# Fitting a minibinder to a bacterial TFIIS-type domain

The binder covered a mixed surface on its target, a bacterial TFIIS-type domain-containing protein. Strands presented aromatic and aliphatic side chains, charged residues lay among them, and a polar loop ran near the C-terminus.

Target sequence: MNEKDFFNEKEERKRASFVCPFCRERADYEVRWLRRTKKRELPRGANEQDRARFQKSRDYMVRIDDMVACKNIRCRRRFEIPNSQSVVFI

Starting binder, a helical design of 92 residues: NIPSAEARRTVRKLRRLRRKAKRIAKNPGSSSARRRARRVMQRLVKLLMLPMAVVRALEKILRKGQIADLAQFLINIASFFIRDLGFSDDDQ

At the start, the binder's third and fourth helices and the loop before them covered the target's Tyr60, Val87 and Phe89, with salt bridges to the target's Arg58, Asp66 and Glu80. Every structure and binding outcome here came from a predictive model, and none was measured at the bench. Each mutant was made from the incumbent, meaning the best design up to that point, and its swaps were kept only if it did better.

## 1. Position 61

Lysine in place of Ile61 was predicted to be tolerated, without gain. In the third helix, the isoleucine had rested against the target's Asn83, whereas lysine hydrogen-bonded to that residue's backbone. The binder's Asp69 and Phe73 lost contact with the target's Ser84, which may have offset the new bond.

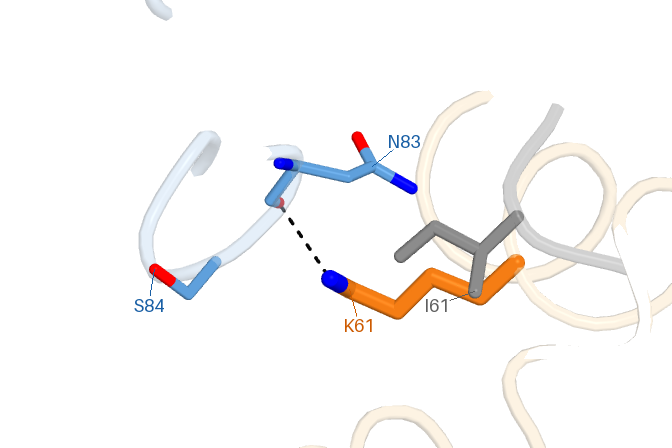
Lysine (new side chain, orange) in place of Ile61 (old side chain, gray), with the target's Asn83 and Ser84 in blue. The close-ups each come from a single predicted structure, whose polar contacts are dashed; the text follows the consensus of the predictions, so the two can differ.

## 2. Position 48

With tyrosine in place of Leu48, the mutant was expected to be a weaker binder. This second-helix leucine had only grazed the target's Lys56, and tyrosine found no lasting partner, so the contacts did not explain the loss.

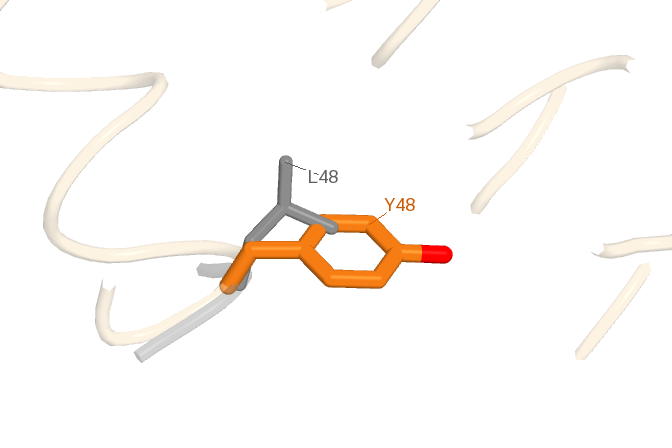
Tyrosine in place of the binder's Leu48.

## 3. Positions 50, 60 and 81

Proline in place of Leu50, glutamine in place of Lys60 and glutamate in place of Phe81 were together predicted to be severely damaging. Leu50 and Phe81 had both touched the target's Phe89, while Lys60 had paired with the target's Asp66 and Glu80. The mutant could not be placed reliably. A carboxylate beside an aromatic patch was a plausible liability, though any of the swaps could have contributed.

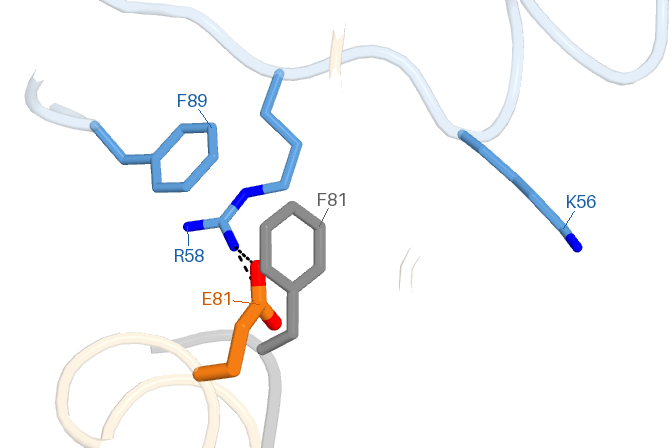
Glutamate in place of Phe81, with the target's Lys56, Arg58 and Phe89.

## 4. Positions 47, 52 and 60

Glutamine in place of Leu47, lysine in place of Met52 and leucine in place of Lys60 were predicted to be tolerated, leaving the incumbent unchanged. Position 47 lost its backbone hydrogen bond to the target's Lys56, while position 52 kept its own to the target's Glu3. The salt bridges from Lys60 vanished, suggesting that they were dispensable in this setting.

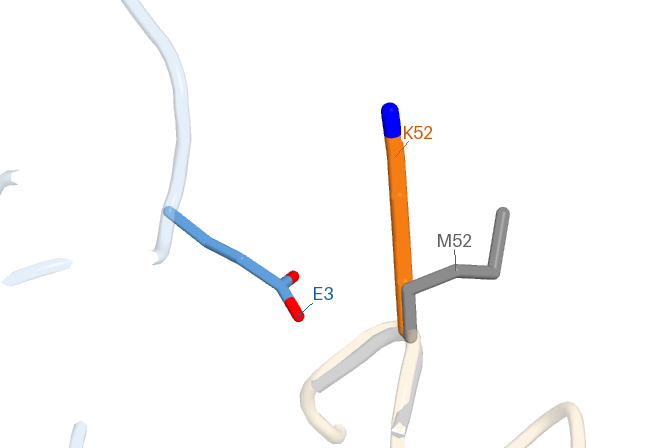
Lysine in place of Met52, with the target's Glu3.

## 5. Position 66

Valine in place of Gln66 was predicted to be neutral. This loop glutamine had merely brushed the target's Asn83, so little seemed to be lost when valine made no consistent contact.

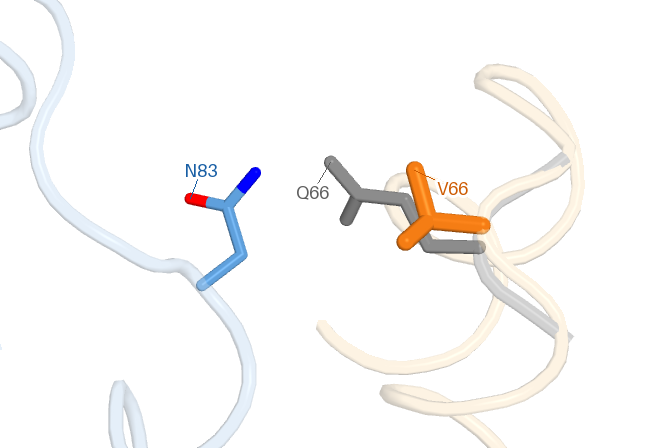
Valine in place of Gln66, with the target's Asn83.

## 6. Position 73

With asparagine in place of Phe73, the mutant was expected to be a much stronger binder, and it became the incumbent. From the fourth helix, the phenyl ring had lain against the target's Ser84 and Val87. Asparagine instead hydrogen-bonded to the target's backbone at Asn83, Ser84, Ser86 and Val87. An amide both donates and accepts hydrogen bonds, so it probably satisfied loop peptide groups that the ring could only cover.

Elsewhere, the binder's Pro51 reached the target's Phe89, its Val54 met the target's Tyr60, and its Asp69 bonded to the backbone of the target's Asn83.

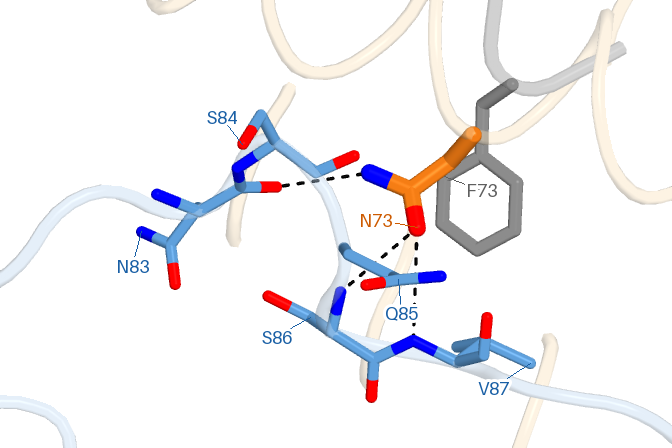
Asparagine in place of Phe73, with the target's Asn83 through Val87.

## 7. Positions 58, 60 and 64

Aspartate in place of Leu58, with leucine in place of both Lys60 and Lys64, was predicted to be highly damaging. Leu58 had lain at the edge of the target's Val87, and the lysines had paired with the target's Asp66 and Glu80. No trustworthy complex emerged. Adding an acid while removing positive charges may have made the third helix a poor match for that acidic patch.

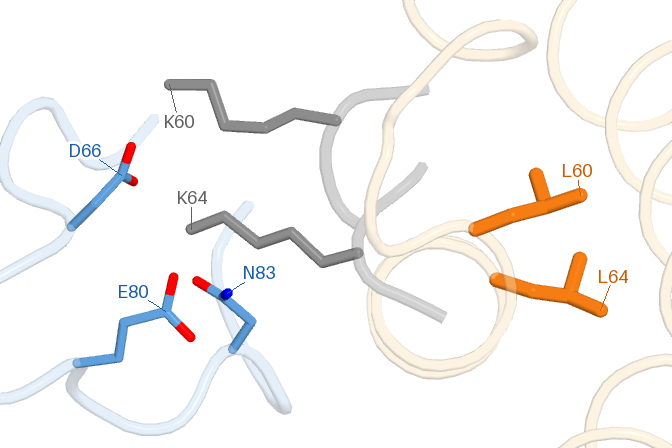
Leucine in place of Lys60 and Lys64, overlaid on the earlier design's pose, with the target's Asp66, Glu80 and Asn83.

## 8. Positions 64, 72 and 73

This mutant carried glutamate in place of Lys64, asparagine in place of Gln72 and serine in place of Asn73, and was expected to be a weaker binder. Glutamate hydrogen-bonded to the target's Asn83 but faced a like charge in the target's Glu80, formerly a salt-bridge partner. Position 72 lost only a marginal contact. Serine, perhaps too short, gave up the bonds to the target's loop backbone. Either that loss or the charge reversal could have been responsible.

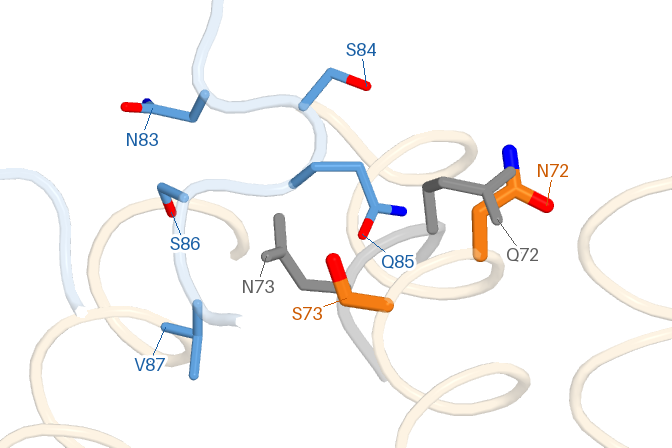
Serine in place of Asn73 and asparagine in place of Gln72, with the target's Asn83 through Val87.

## 9. Position 80

Glutamine in place of Phe80 was predicted to be damaging. This fourth-helix ring had nestled against the target's Arg58, Phe89 and Ile90, of which glutamine retained only Phe89. A broad nonpolar face apparently suited the site better than a flexible amide.

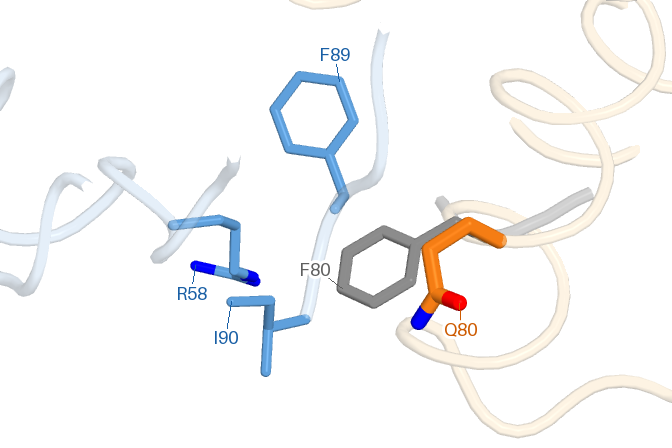
Glutamine in place of Phe80, with the target's Arg58, Phe89 and Ile90.

## 10. Positions 58, 61 and 77

With valine in place of Leu58, tyrosine in place of Ile61 and arginine in place of Ile77, a far weaker binder was expected. Ile61 had contacted the target's Asn83, and Ile77 the target's Phe89. The mutant's placement was too uncertain to read contacts from. Burying arginine's charge could have been costly, as could reshaping the third helix's surface.

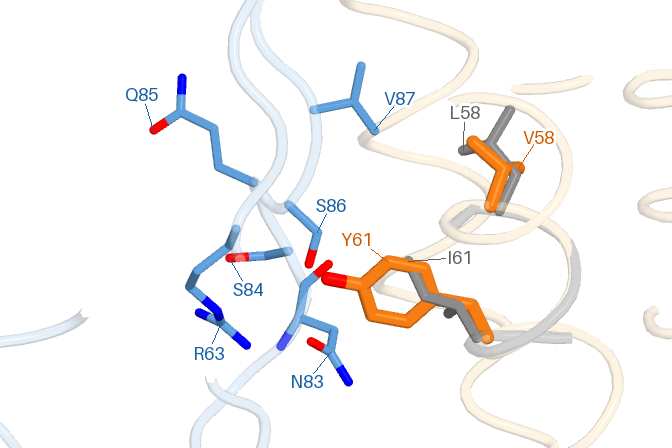
Tyrosine in place of Ile61 and valine in place of Leu58, overlaid on the earlier design's pose, with the target's Arg63 and Asn83 through Val87.

## 11. Positions 13, 44 and 52

Glutamate in place of Lys13, isoleucine in place of Leu44 and tyrosine in place of Met52 were predicted to be tolerated, though no better. Positions 13 and 44 stayed off the interface. Tyrosine leaned on the target's Glu3 and kept the main-chain hydrogen bond to it, an interaction open to many side chains.

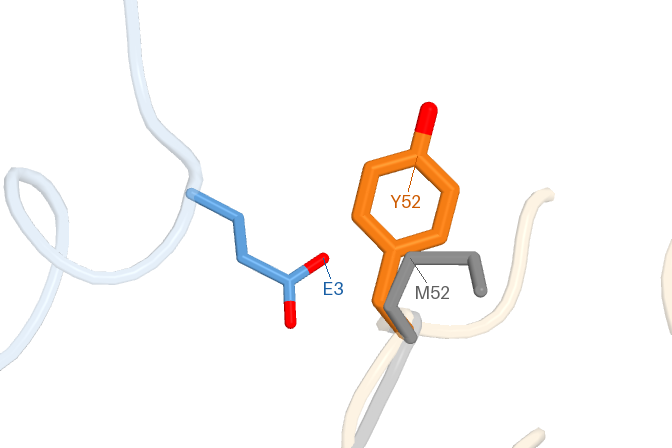
Tyrosine in place of Met52, with the target's Glu3.

## 12. Positions 73, 81 and 84

Combining glutamine in place of Asn73, asparagine in place of Phe81 and tryptophan in place of Asp84 was predicted to be very damaging. Glutamine still touched the target's loop but bonded to its backbone only at Asn83, perhaps because of its extra methylene. Position 81 left the target's Phe89 and hydrogen-bonded to the target's Arg58. Tryptophan lay against that arginine but could not replace the salt bridge. These losses could not be weighed separately.

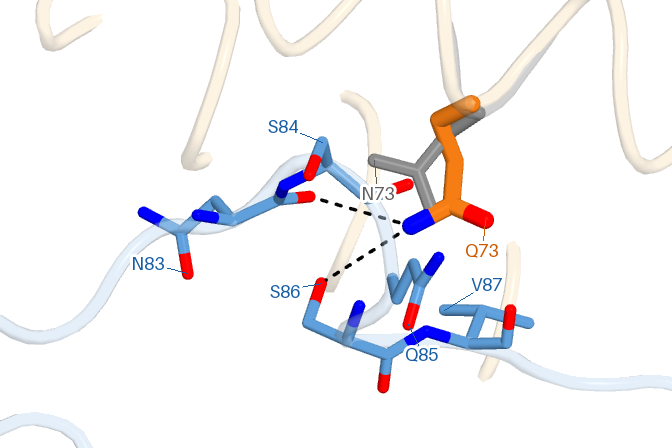
Glutamine in place of Asn73, with the target's Asn83 through Val87.

## 13. Positions 60, 66 and 81

Tyrosine in place of Lys60, arginine in place of Gln66 and methionine in place of Phe81 were expected to make a much weaker binder. Tyrosine traded a salt bridge for simple contact with the target's Asp66. In this incumbent, Gln66 had hydrogen-bonded to the target's Glu80 and Asn83; arginine paired with that glutamate but approached the target's like-charged Arg63. Methionine held the target's Phe89 and lost its Arg58. The binder's Pro51 and Val54 also left that phenylalanine, suggesting a wider disturbance.

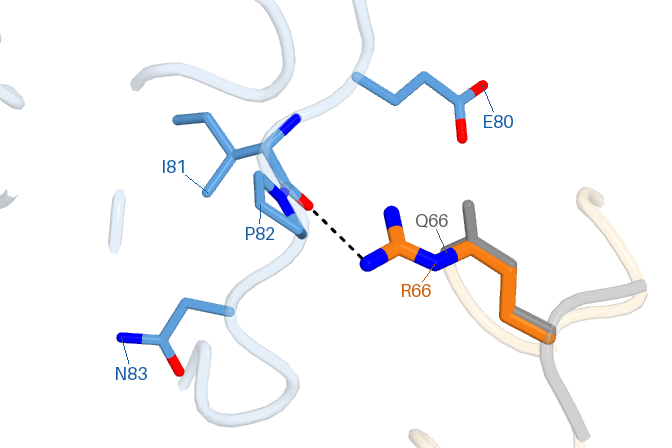
Arginine in place of Gln66, with the target's Glu80 through Asn83.

## 14. Position 5

Lysine in place of Ala5 left predicted binding about the same. Neither side chain engaged the target from this first-helix position.

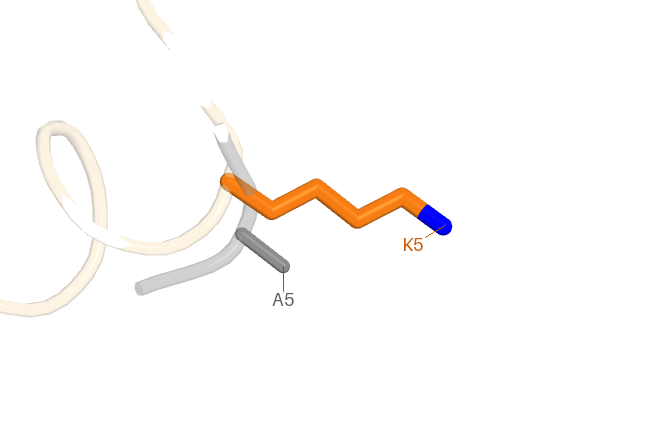
Lysine in place of the binder's Ala5.

## 15. Positions 51, 64 and 81

Aspartate in place of Pro51, with leucine in place of both Lys64 and Phe81, was predicted to be damaging. Aspartate hydrogen-bonded to the target's Tyr60 but brought negative charge near the target's Glu3. Position 64 lost its salt bridge, and binder positions 51, 54 and 81 all withdrew from the target's Phe89. Both charge and packing may have suffered.

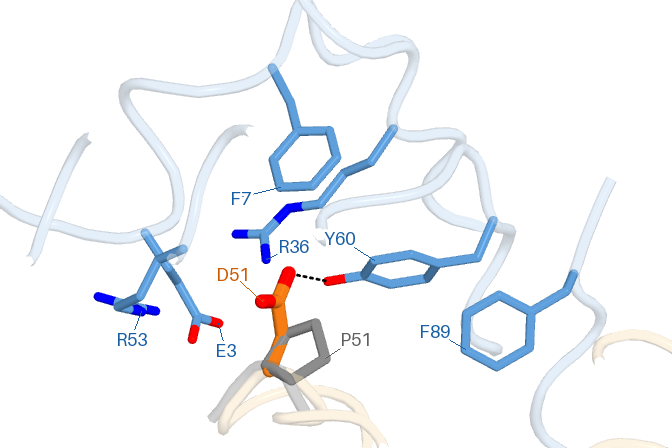
Aspartate in place of Pro51, with target residues including Glu3, Phe7, Tyr60 and Phe89.

## 16. Position 18

Lysine in place of Arg18 was predicted to be tolerated, with no advantage. The swap preserved a positive charge on the first helix, outside the interface.

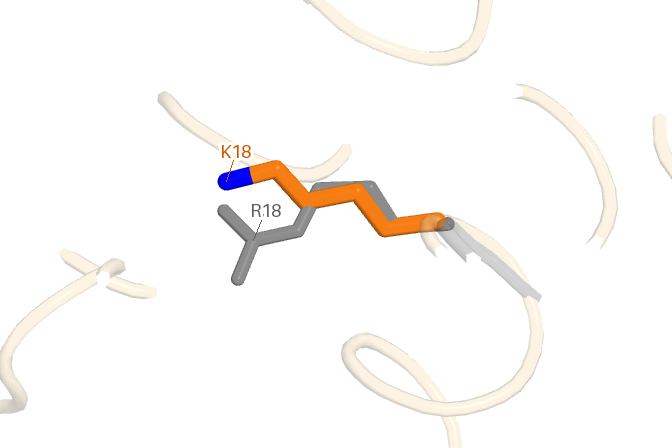
Lysine in place of the binder's Arg18.

## 17. Leucine at position 54

Leucine in place of Val54 was expected to give a weaker binder. From the third helix, valine had fitted among the target's Tyr60, Val87 and Phe89. Leucine lost that tyrosine, as did the binder's Ala53, and the binder's Asn73 lost its bond to the target's Ser86. The longer side chain probably nudged its neighbours out of position.

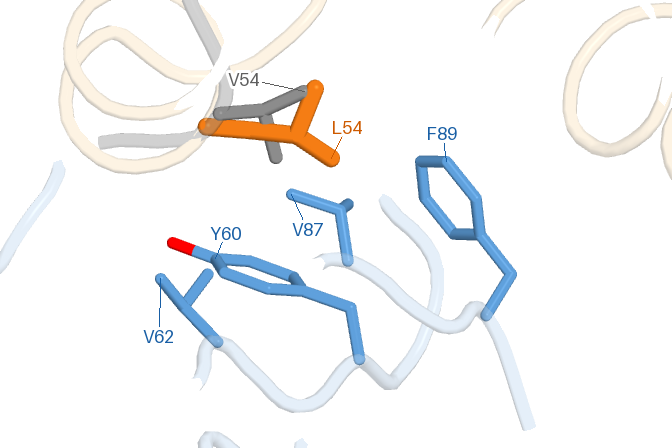
Leucine in place of Val54, with the target's Tyr60, Val62, Val87 and Phe89.

## 18. Phenylalanine at position 54

Phenylalanine in place of Val54 was predicted to be severely damaging. The ring kept valine's partners and added the target's Val88, but the binder's Asn73 lost its bonds to the target's backbone at Ser86 and Val87. The extra bulk seemed to gain local contact at the expense of the polar fit nearby.

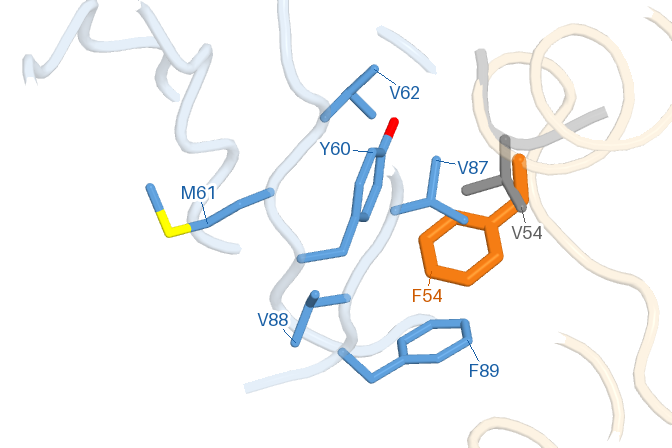
Phenylalanine in place of Val54, with target residues including Tyr60, Val87, Val88 and Phe89.

## 19. Positions 52, 53 and 57

Proline in place of Met52, leucine in place of Ala53 and lysine in place of Ala57 were together predicted to be advantageous, and this mutant became the incumbent. Proline, often comfortable at the start of a helix, rested against the target's Glu3, although positions 52 and 53 lost their backbone bonds to it. Leucine kept alanine's contact with the target's Tyr60 and extended to its Arg36 and Val62.

Where Ala57 had scarcely reached the target's Val87, lysine lay along the target's Val62 and Val87, bonded to the backbone of its Arg63 and paired with its Asp66. Filling this space probably outweighed the losses, which included Val54's contact with the target's Phe89 and Phe81's with the target's Arg58. No single swap could be credited.

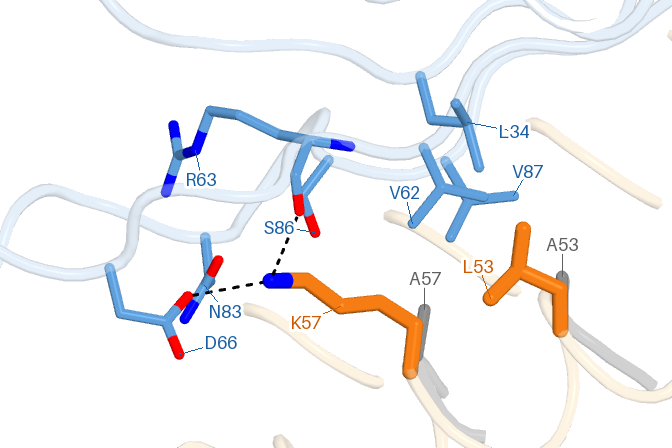
Leucine in place of Ala53 and lysine in place of Ala57, with target residues including Val62, Arg63, Asp66 and Val87.

## What the predictions favored

The best design overall carried Pro52, Leu53, Lys57 and Asn73. Its interface was modelled with confidence, and it was expected to be a far stronger binder than the starting design.

Final sequence: NIPSAEARRTVRKLRRLRRKAKRIAKNPGSSSARRRARRVMQRLVKLLMLPPLVVRKLEKILRKGQIADLAQNLINIASFFIRDLGFSDDDQ

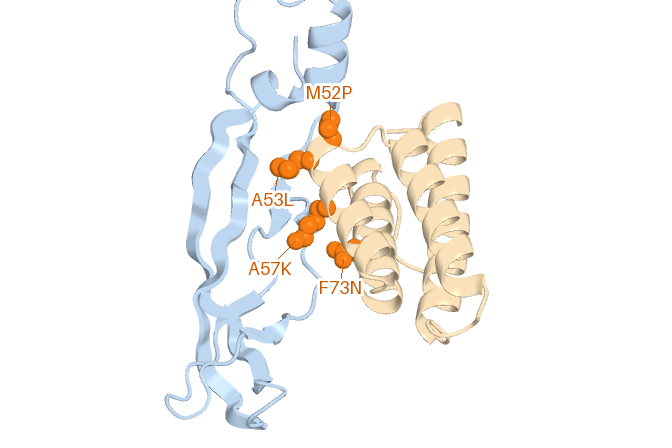
The final complex, with the target pale blue, the binder pale orange and the side chains that differ from the start as orange spheres.

The clearest preference was for asparagine at binder position 73, facing the target's backbone from Asn83 to Val87. Over the target's nonpolar patch, the predictions favored a compact valine at 54 and an aromatic ring at 80, accompanied by the binder's Leu50, Pro51, Ile77 and Phe81. As a set, they also favored proline at 52, leucine at 53 and a lysine at 57 long enough to cross nonpolar surface and reach the target's Asp66. The binder's Lys64 and Asp84 supplied complementary charges to the target's Glu80 and Arg58.

Single swaps argued against extra bulk at binder position 54, glutamine at 80 and tyrosine at 48. With less certainty, combined swaps argued against charges beside the target's Phe89, acids near its Glu3 or Glu80, and replacing the binder's Lys64, Asn73 or Phe81. The swaps tried on the first helix brought no predicted benefit.